Fitting an antibody to a gammaproteobacterial DNA-binding protein

This site on a DNA-binding protein from Gammaproteobacteria mixes nonpolar side chains with charged ones, across helices and loops. A binder has to cover the greasy parts without stranding polar groups away from water.

Target: MIKERVITIIKHSGMKNPELEAQTGIGRYTWQNIRNKPERELKTEEIEAVVKLYPHYALWIASGEIAPEIGQTSPEYDEVNSKLDSRAEG

Starting antibody Fv: VH: QVQLQQSGPRLVRPSQTLSLTCAISGDSVSSRFVIWSWIRQSPSRGLEWLGRTLYVLSWIDDYAVSVKSRITVNPDTSRNQFTLQLNSVTPEDTALYYCARLTLIKSRFGAILDYWGQGTLVTVSS VL: QSALTQPASVSGSPGQSITISCTGTSSDIGRHNFVSWYQQHPDKAPKVLLYEVSKRPSGVSSRFSGSKSGNTASLTISGLQAEDQADYHCSSINSNYQPVFGGGTKLTVL

Predicted starting complex, target first:
Amino acid sequence: MIKERVITIIKHSGMKNPELEAQTGIGRYTWQNIRNKPERELKTEEIEAVVKLYPHYALWIASGEIAPEIGQTSPEYDEVNSKLDSRAEG
Amino acid sequence: QVQLQQSGPRLVRPSQTLSLTCAISGDSVSSRFVIWSWIRQSPSRGLEWLGRTLYVLSWIDDYAVSVKSRITVNPDTSRNQFTLQLNSVTPEDTALYYCARLTLIKSRFGAILDYWGQGTLVTVSS
Amino acid sequence: QSALTQPASVSGSPGQSITISCTGTSSDIGRHNFVSWYQQHPDKAPKVLLYEVSKRPSGVSSRFSGSKSGNTASLTISGLQAEDQADYHCSSINSNYQPVFGGGTKLTVL
Repeated sequence: MIKERVITIIKHSGMKNPELEAQTGIGRYTWQNIRNKPERELKTEEIEAVVKLYPHYALWIASGEIAPEIGQTSPEYDEVNSKLDSRAEG
Repeated sequence: QVQLQQSGPRLVRPSQTLSLTCAISGDSVSSRFVIWSWIRQSPSRGLEWLGRTLYVLSWIDDYAVSVKSRITVNPDTSRNQFTLQLNSVTPEDTALYYCARLTLIKSRFGAILDYWGQGTLVTVSS
Repeated sequence: QSALTQPASVSGSPGQSITISCTGTSSDIGRHNFVSWYQQHPDKAPKVLLYEVSKRPSGVSSRFSGSKSGNTASLTISGLQAEDQADYHCSSINSNYQPVFGGGTKLTVL
């Protein structure tokens, strides 16, 4: 579901609600409700705000699919590639 | 059948902006899982990818590092086309410019540049 | 400078097999299987031959095959024909997931 993927991105980012407000213009208490209330649906503007922050996750947010060959990834894919890049540093 | 028709000037003076248009028939510039790209070709550098745009919830743009400070790729849904703007050109920007469609293969996320425009030879000189 | 290294030219006789190499780095060809090959005849746009190292789109002859080992990808053309005389370009993605190309290889069929 789109909301689950958006929440995953937010958690992976480590951003707290005041920082999310500063980056998106969407109020910190709105983000608190999104995180904490399972039945709270995302509005289109809220989804778009996350896509604008993380354009490389747009495909994954929308579809659950990735296409690394065009720079469309997921947090999990990026975490694995960060490990590979660390090993290649030697 | 998808067709990409290019238009724009063939001679541009140094320091000016190069502008090219790619008109699309048989598809939509806002089609999902389709990526609209600009690629150029010169004898000295061969093929060089410049940038792309795609629509997934919003317009996503991506540009080659070598031109990132000077390039814009603009979709236009009302005319069903996309454009290349390359600012502050020099003679090094002389090349054969192509627009192209990149299609994600649905059964796997493999990517193919399957339709190309006819090419526009742009010369940058005084 | 091309990001990927190809020989400038190769040649072969009709009926023979030839191989064109494409060498990158551990950050592109060595890291991912996103390798494509394009054929380009004079005054024409490139046409895709292979993607994902070895996969052929519909309509591409089985005489074209691809492989990869380490940082080097290879295109092999078997049963060489006069119509195969063209330029061949390899492509991969870089560490920013952007397309990069080789410098191109001119194949001459004698």

Structures and outcomes alike are computed rather than measured, and each change in binding reflects how a model rates the predicted interface. Binder residues are marked HC (heavy chain) or LC (light chain), and unmarked residues belong to the target. Numbering is sequential along each chain. Each variant is made from, and compared with, the best design so far, called the reference.

HC Val56 rests against the target's Ala58. How would binding shift with HC V56F? It would likely weaken greatly. The model cannot settle on a pose, but a phenyl ring may be too bulky against this helix.

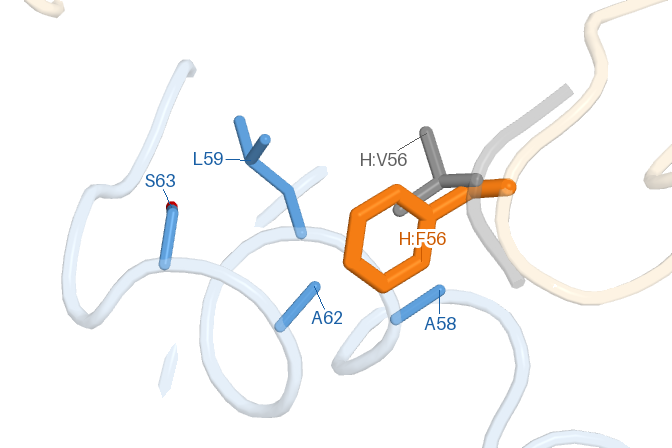
HC V56F is overlaid on the reference pose near Ala58 and Leu59, with the old side chain gray, the new one orange and target residues blue. Only one of the repeated predictions is pictured each time, with dashes for its possible hydrogen bonds; the discussion ignores those that don't recur across predictions.

LC Arg31 hydrogen-bonds to Asn81 and forms a salt bridge with Asp85. Is the LC R31G variant worse at binding than the reference? Yes, it is predicted to be worse. No reliable pose emerges, and losing both polar links is the likely cost.

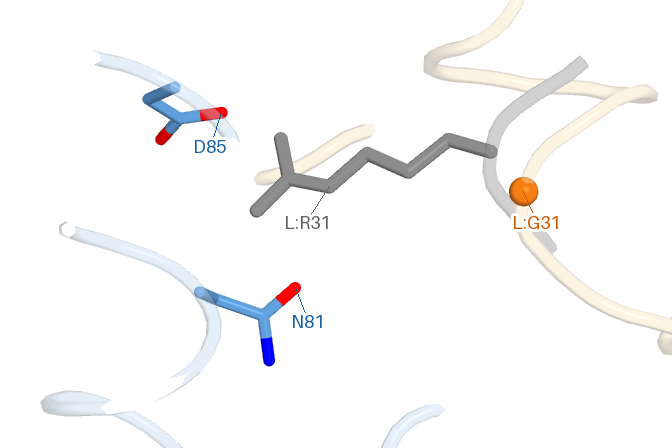
LC R31G is overlaid on the reference pose beside Asn81 and Asp85.

HC Val56 touches Ala58, and HC Phe109 lies across Glu65, Ile66 and Ala67. Does HC V56Y with HC F109A weaken binding? Yes, severely in the model, which leaves the pose uncertain. A ring at HC 56 is again suspect, though either substitution could contribute.

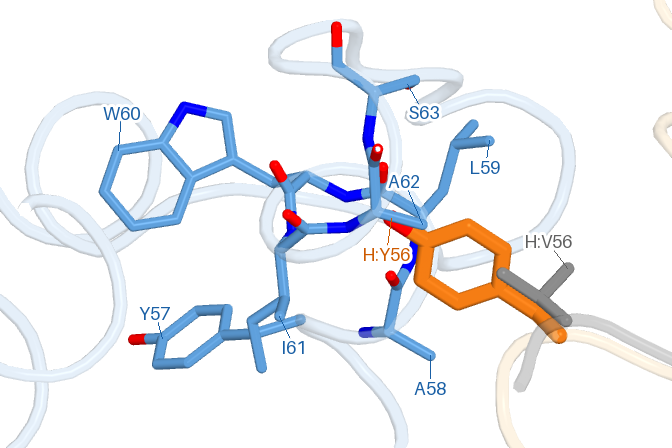
HC V56Y is overlaid on the reference pose near Ala58, Leu59 and Ala62.

HC Ala111 only grazes Glu69. Is the HC A111S variant a stronger binder? No, it should bind about as well. Serine sits more closely against Glu69, apparently to little benefit, and the starting design remains the reference.

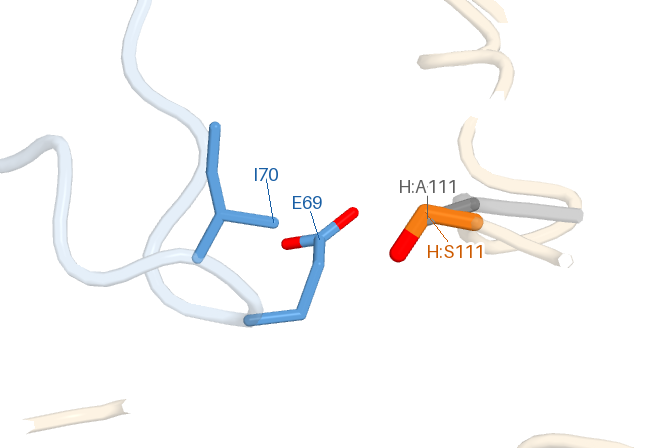
HC A111S is shown with Glu69 and Ile70.

HC Arg52 leans on Ile70 and hydrogen-bonds to its backbone, while LC Phe34 covers Pro68 and Glu69. Might HC R52G with LC F34Y bind more poorly? Yes, much poorer binding is expected. The binder has no dependable placement. Losing the arginine's grip is a plausible cause, but the added hydroxyl is not tested alone.

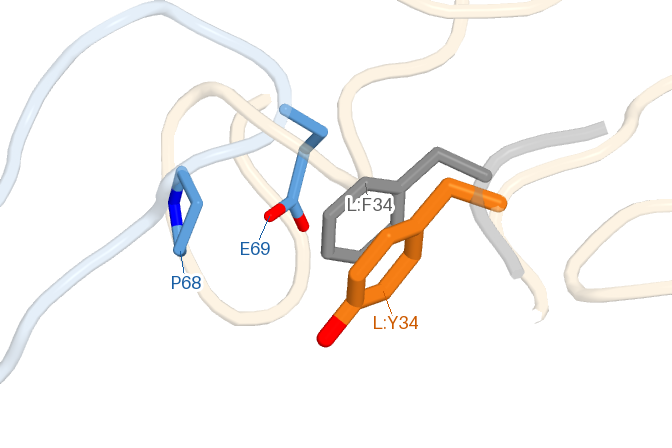
LC F34Y is overlaid on the reference pose beside Pro68 and Glu69.

LC Ile93 lies against Glu69. How would binding shift with LC I93R? It would likely weaken. Arginine could in principle pair with glutamate, but no trustworthy pose supports this, and the longer side chain may not fit.

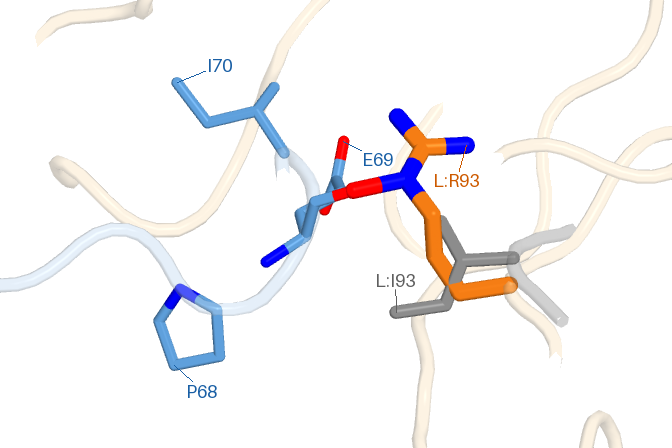
LC I93R is shown with Pro68, Glu69 and Ile70.

HC Ser58 brushes Glu48 and Val51, and HC Phe109 covers Glu65 through Ala67. Is HC S58I with HC F109P worse at binding than the reference? No, it is predicted to be far better, and both substitutions are carried forward. Isoleucine settles against Glu48, Val51 and Lys52, while proline just reaches Glu69 and HC Ile60 leaves Pro55 and Ala58. Better helix coverage, a stiffer binder loop or both could explain the gain.

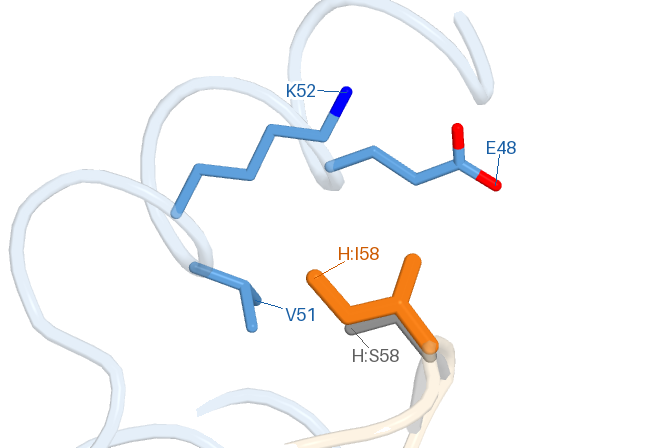
HC S58I is shown with Glu48, Val51 and Lys52.

HC Ile35 presses on Ile70. Does HC I35V weaken binding? No, it strengthens predicted binding and joins the reference. Valine touches Ile70 only lightly, and HC Ile60 regains Pro55. Trimming one carbon may let the surfaces seat more comfortably.

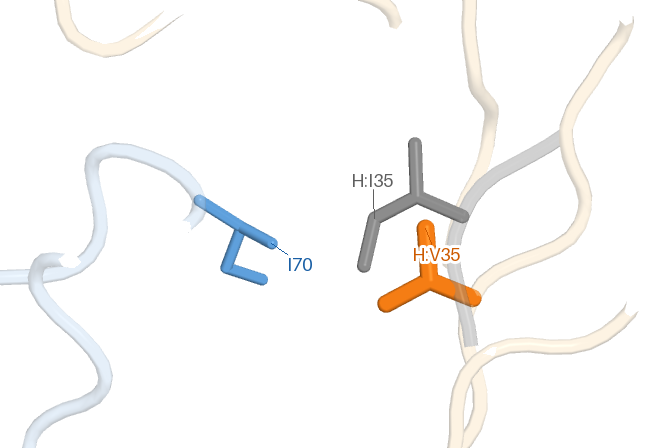
HC I35V is shown with Ile70.

HC Leu54 makes glancing contact with Ile70. Is the HC L54Y variant a stronger binder? Yes, it is modelled as stronger and becomes the reference. Tyrosine lies against Ile70 and Gln72 and hydrogen-bonds to Gln72. Its ring and hydroxyl seem well matched to these nonpolar and polar neighbors.

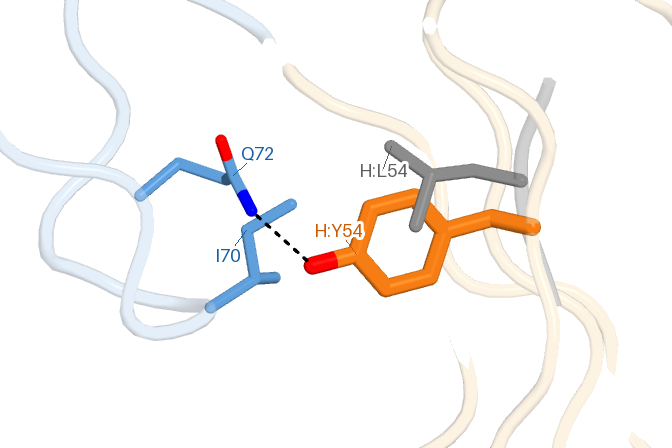
HC L54Y is shown with Ile70 and Gln72.

HC Pro109 scarcely meets Glu69. Might HC P109R bind more poorly? No, binding should be similar, and proline stays. Arginine merely skims Ile66, Pro68, Glu69 and Tyr77. The tie suggests that proline's rigidity is not essential here.

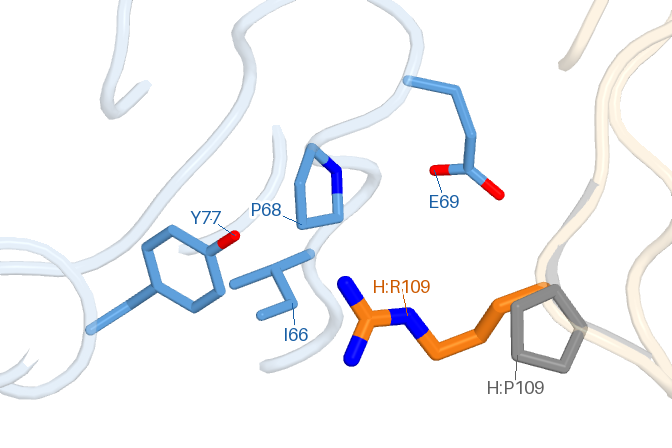
HC P109R is shown with Ile66, Pro68, Glu69 and Tyr77.

HC Thr103 has no consistent target contact, while HC Ala111 now rests on Glu69. How would binding shift with HC T103V and HC A111G? It would probably weaken. Valine also stays off the target, glycine hardly reaches Glu69, and HC Val35 loses the packing it has on Ile70 in this reference. Either substitution might unsettle the binder loop.

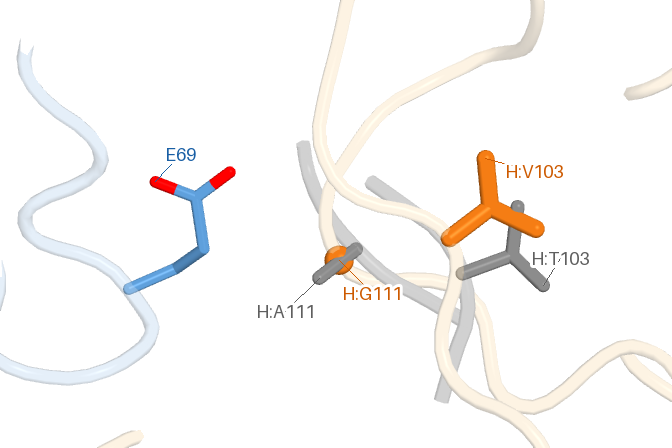
HC A111G and HC T103V are shown with Glu69.

HC Arg52 holds Ile70, and LC Tyr97 spans Pro68, Gly71, Tyr77 and Arg87. Is HC R52G with LC Y97P worse at binding than the reference? Yes, it is predicted to be far worse. Glycine lets go of the target, and proline lies on Glu69, Ile70 and Gly71. HC Ala111 also loses Glu69, and LC Phe34 loses Pro68. Removing two large side chains probably loosens the hold on the target loop, though their shares are unknown.

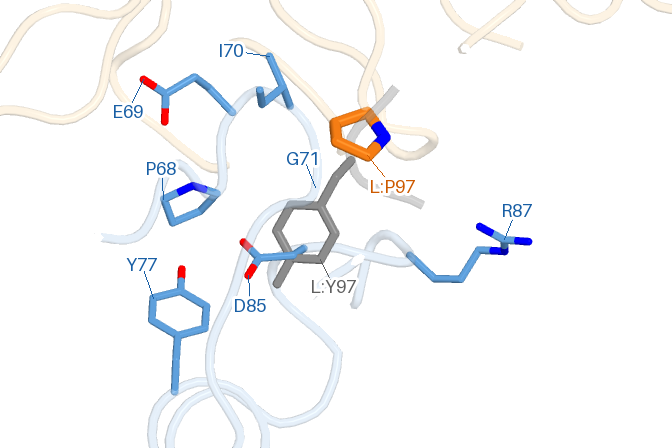
LC Y97P is shown with Pro68 through Gly71, Tyr77 and Arg87.

HC Leu102 now just brushes Ile70, and LC Phe34 covers Pro68 and Glu69. Does HC L102I with LC F34R weaken binding? Yes, the model says it does. Isoleucine makes no lasting contact, while arginine keeps both partners and adds a salt bridge to Glu69. HC Phe33 and HC Ile105 gain contacts, but HC Leu104 leaves Ala67 and Glu69, and HC Gly110 loses its hydrogen bond to Glu69. These losses may outweigh the new charge pair.

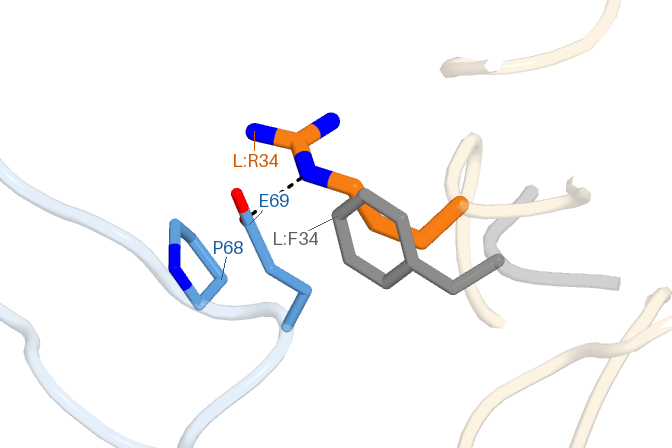
LC F34R is shown with Pro68 and Glu69.

LC Arg31 now rests on Leu84, without its earlier polar links. Is LC R31G a stronger binder in this setting? No, it should bind about as well, and arginine stays. Glycine is out of contact, while HC Arg108 gains a salt bridge to Glu65. The substitution probably costs less than before because the arginine is doing less.

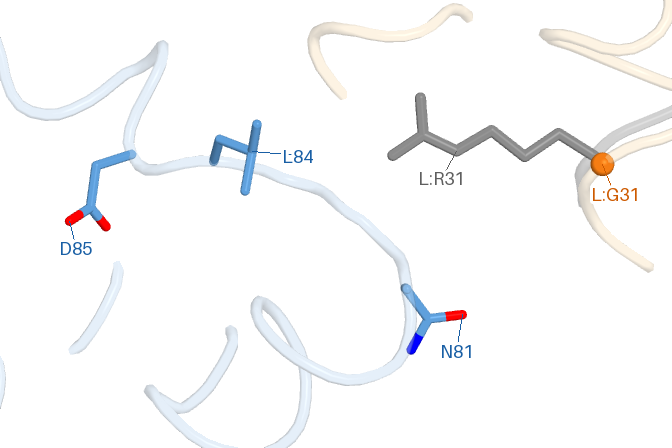
LC R31G is shown with Asn81, Leu84 and Asp85.

HC Val35 meets Ile70, and LC Ser95 shares a backbone-to-backbone hydrogen bond with Ser86. Might HC V35G with LC S95I bind more poorly? Yes, far poorer binding is expected. Both positions disengage, HC Leu104 loses Ala67 and Glu69, and LC Tyr97 loses Tyr77. HC Phe33 gains contacts, but LC Glu52 approaches the like-charged Glu69. A cavity beside Ile70 or a displaced LC loop could be responsible.

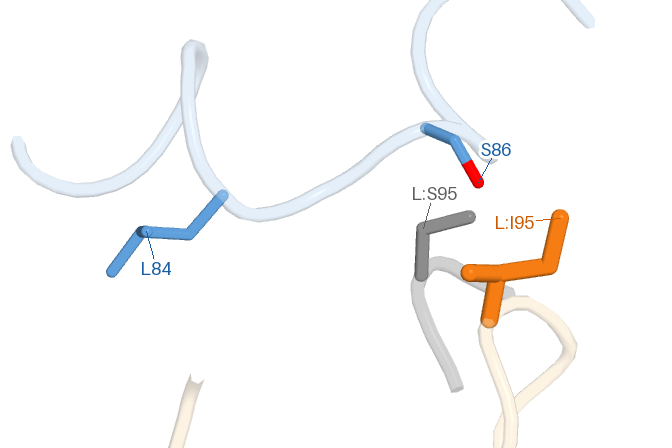
LC S95I is shown with Leu84 and Ser86.

HC Gly110 hydrogen-bonds to Glu69 through its backbone. How would binding shift with HC G110S? It would probably not shift, so glycine stays. Serine only grazes Glu69, and HC Leu104 loses that contact. However, the HC Ala111 backbone takes over the hydrogen bond and HC Pro109 meets Pro68, which may compensate.

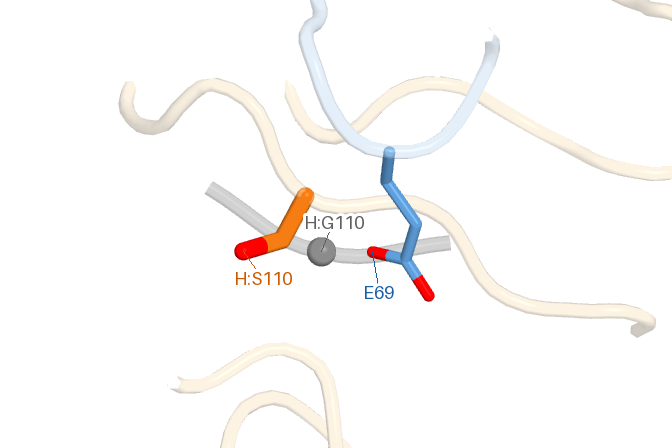
HC G110S is shown with Glu69.

HC Leu104 nestles against Ala67, Glu69 and Ile70. Is the HC L104E variant worse at binding than the reference? Yes, it is predicted to be far worse. Glutamate keeps no stable contact, probably because its charge suits neither the nonpolar surface nor the neighboring Glu69.

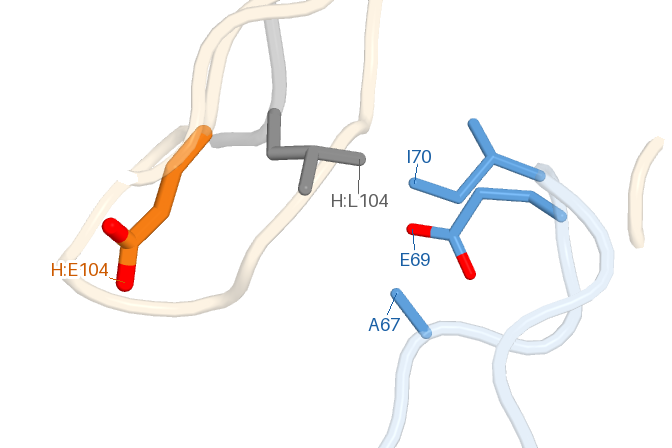
HC L104E is shown with Ala67, Glu69 and Ile70.

The best design overall carries HC I35V, L54Y, S58I and F109P. Its interface is confidently modelled, and its predicted binding is far better than that of the start.

Final design: VH: QVQLQQSGPRLVRPSQTLSLTCAISGDSVSSRFVVWSWIRQSPSRGLEWLGRTYYVLIWIDDYAVSVKSRITVNPDTSRNQFTLQLNSVTPEDTALYYCARLTLIKSRPGAILDYWGQGTLVTVSS VL: QSALTQPASVSGSPGQSITISCTGTSSDIGRHNFVSWYQQHPDKAPKVLLYEVSKRPSGVSSRFSGSKSGNTASLTISGLQAEDQADYHCSSINSNYQPVFGGGTKLTVL

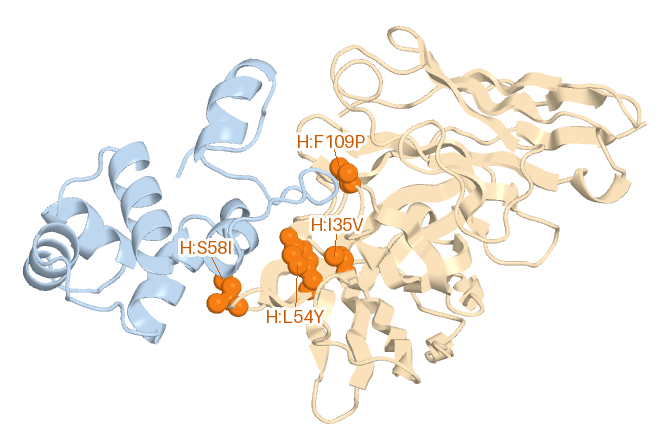
The final complex shows the target in pale blue and the binder in pale orange, with side chains that differ from the start as orange spheres.

The predictions favor a binder that surrounds the target loop from Ala67 to Gln72. Around Ile70, they prefer compact valine at HC 35, tyrosine at HC 54 to reach Gln72, and nonpolar leucine at HC 104. Glu69 takes a backbone hydrogen bond from the small residues at HC 110 or 111. HC Arg52 on the Ile70 backbone, aromatic LC Phe34 and LC Tyr97 over Pro68, LC Ser95 beside Ser86, and nonpolar HC Ile58 on Val51 and Lys52 also look worth keeping, although their evidence comes from paired substitutions.

The predictions disfavor rings at HC 56, negative charge at HC 104 and variants that strip HC 35 or HC 52 to glycine. Variants adding arginine beside Glu69 at LC 34 or LC 93 also fare worse, so an opposite charge alone seems insufficient. There is more freedom at HC 109 and, once the rest of the interface is in place, at LC 31.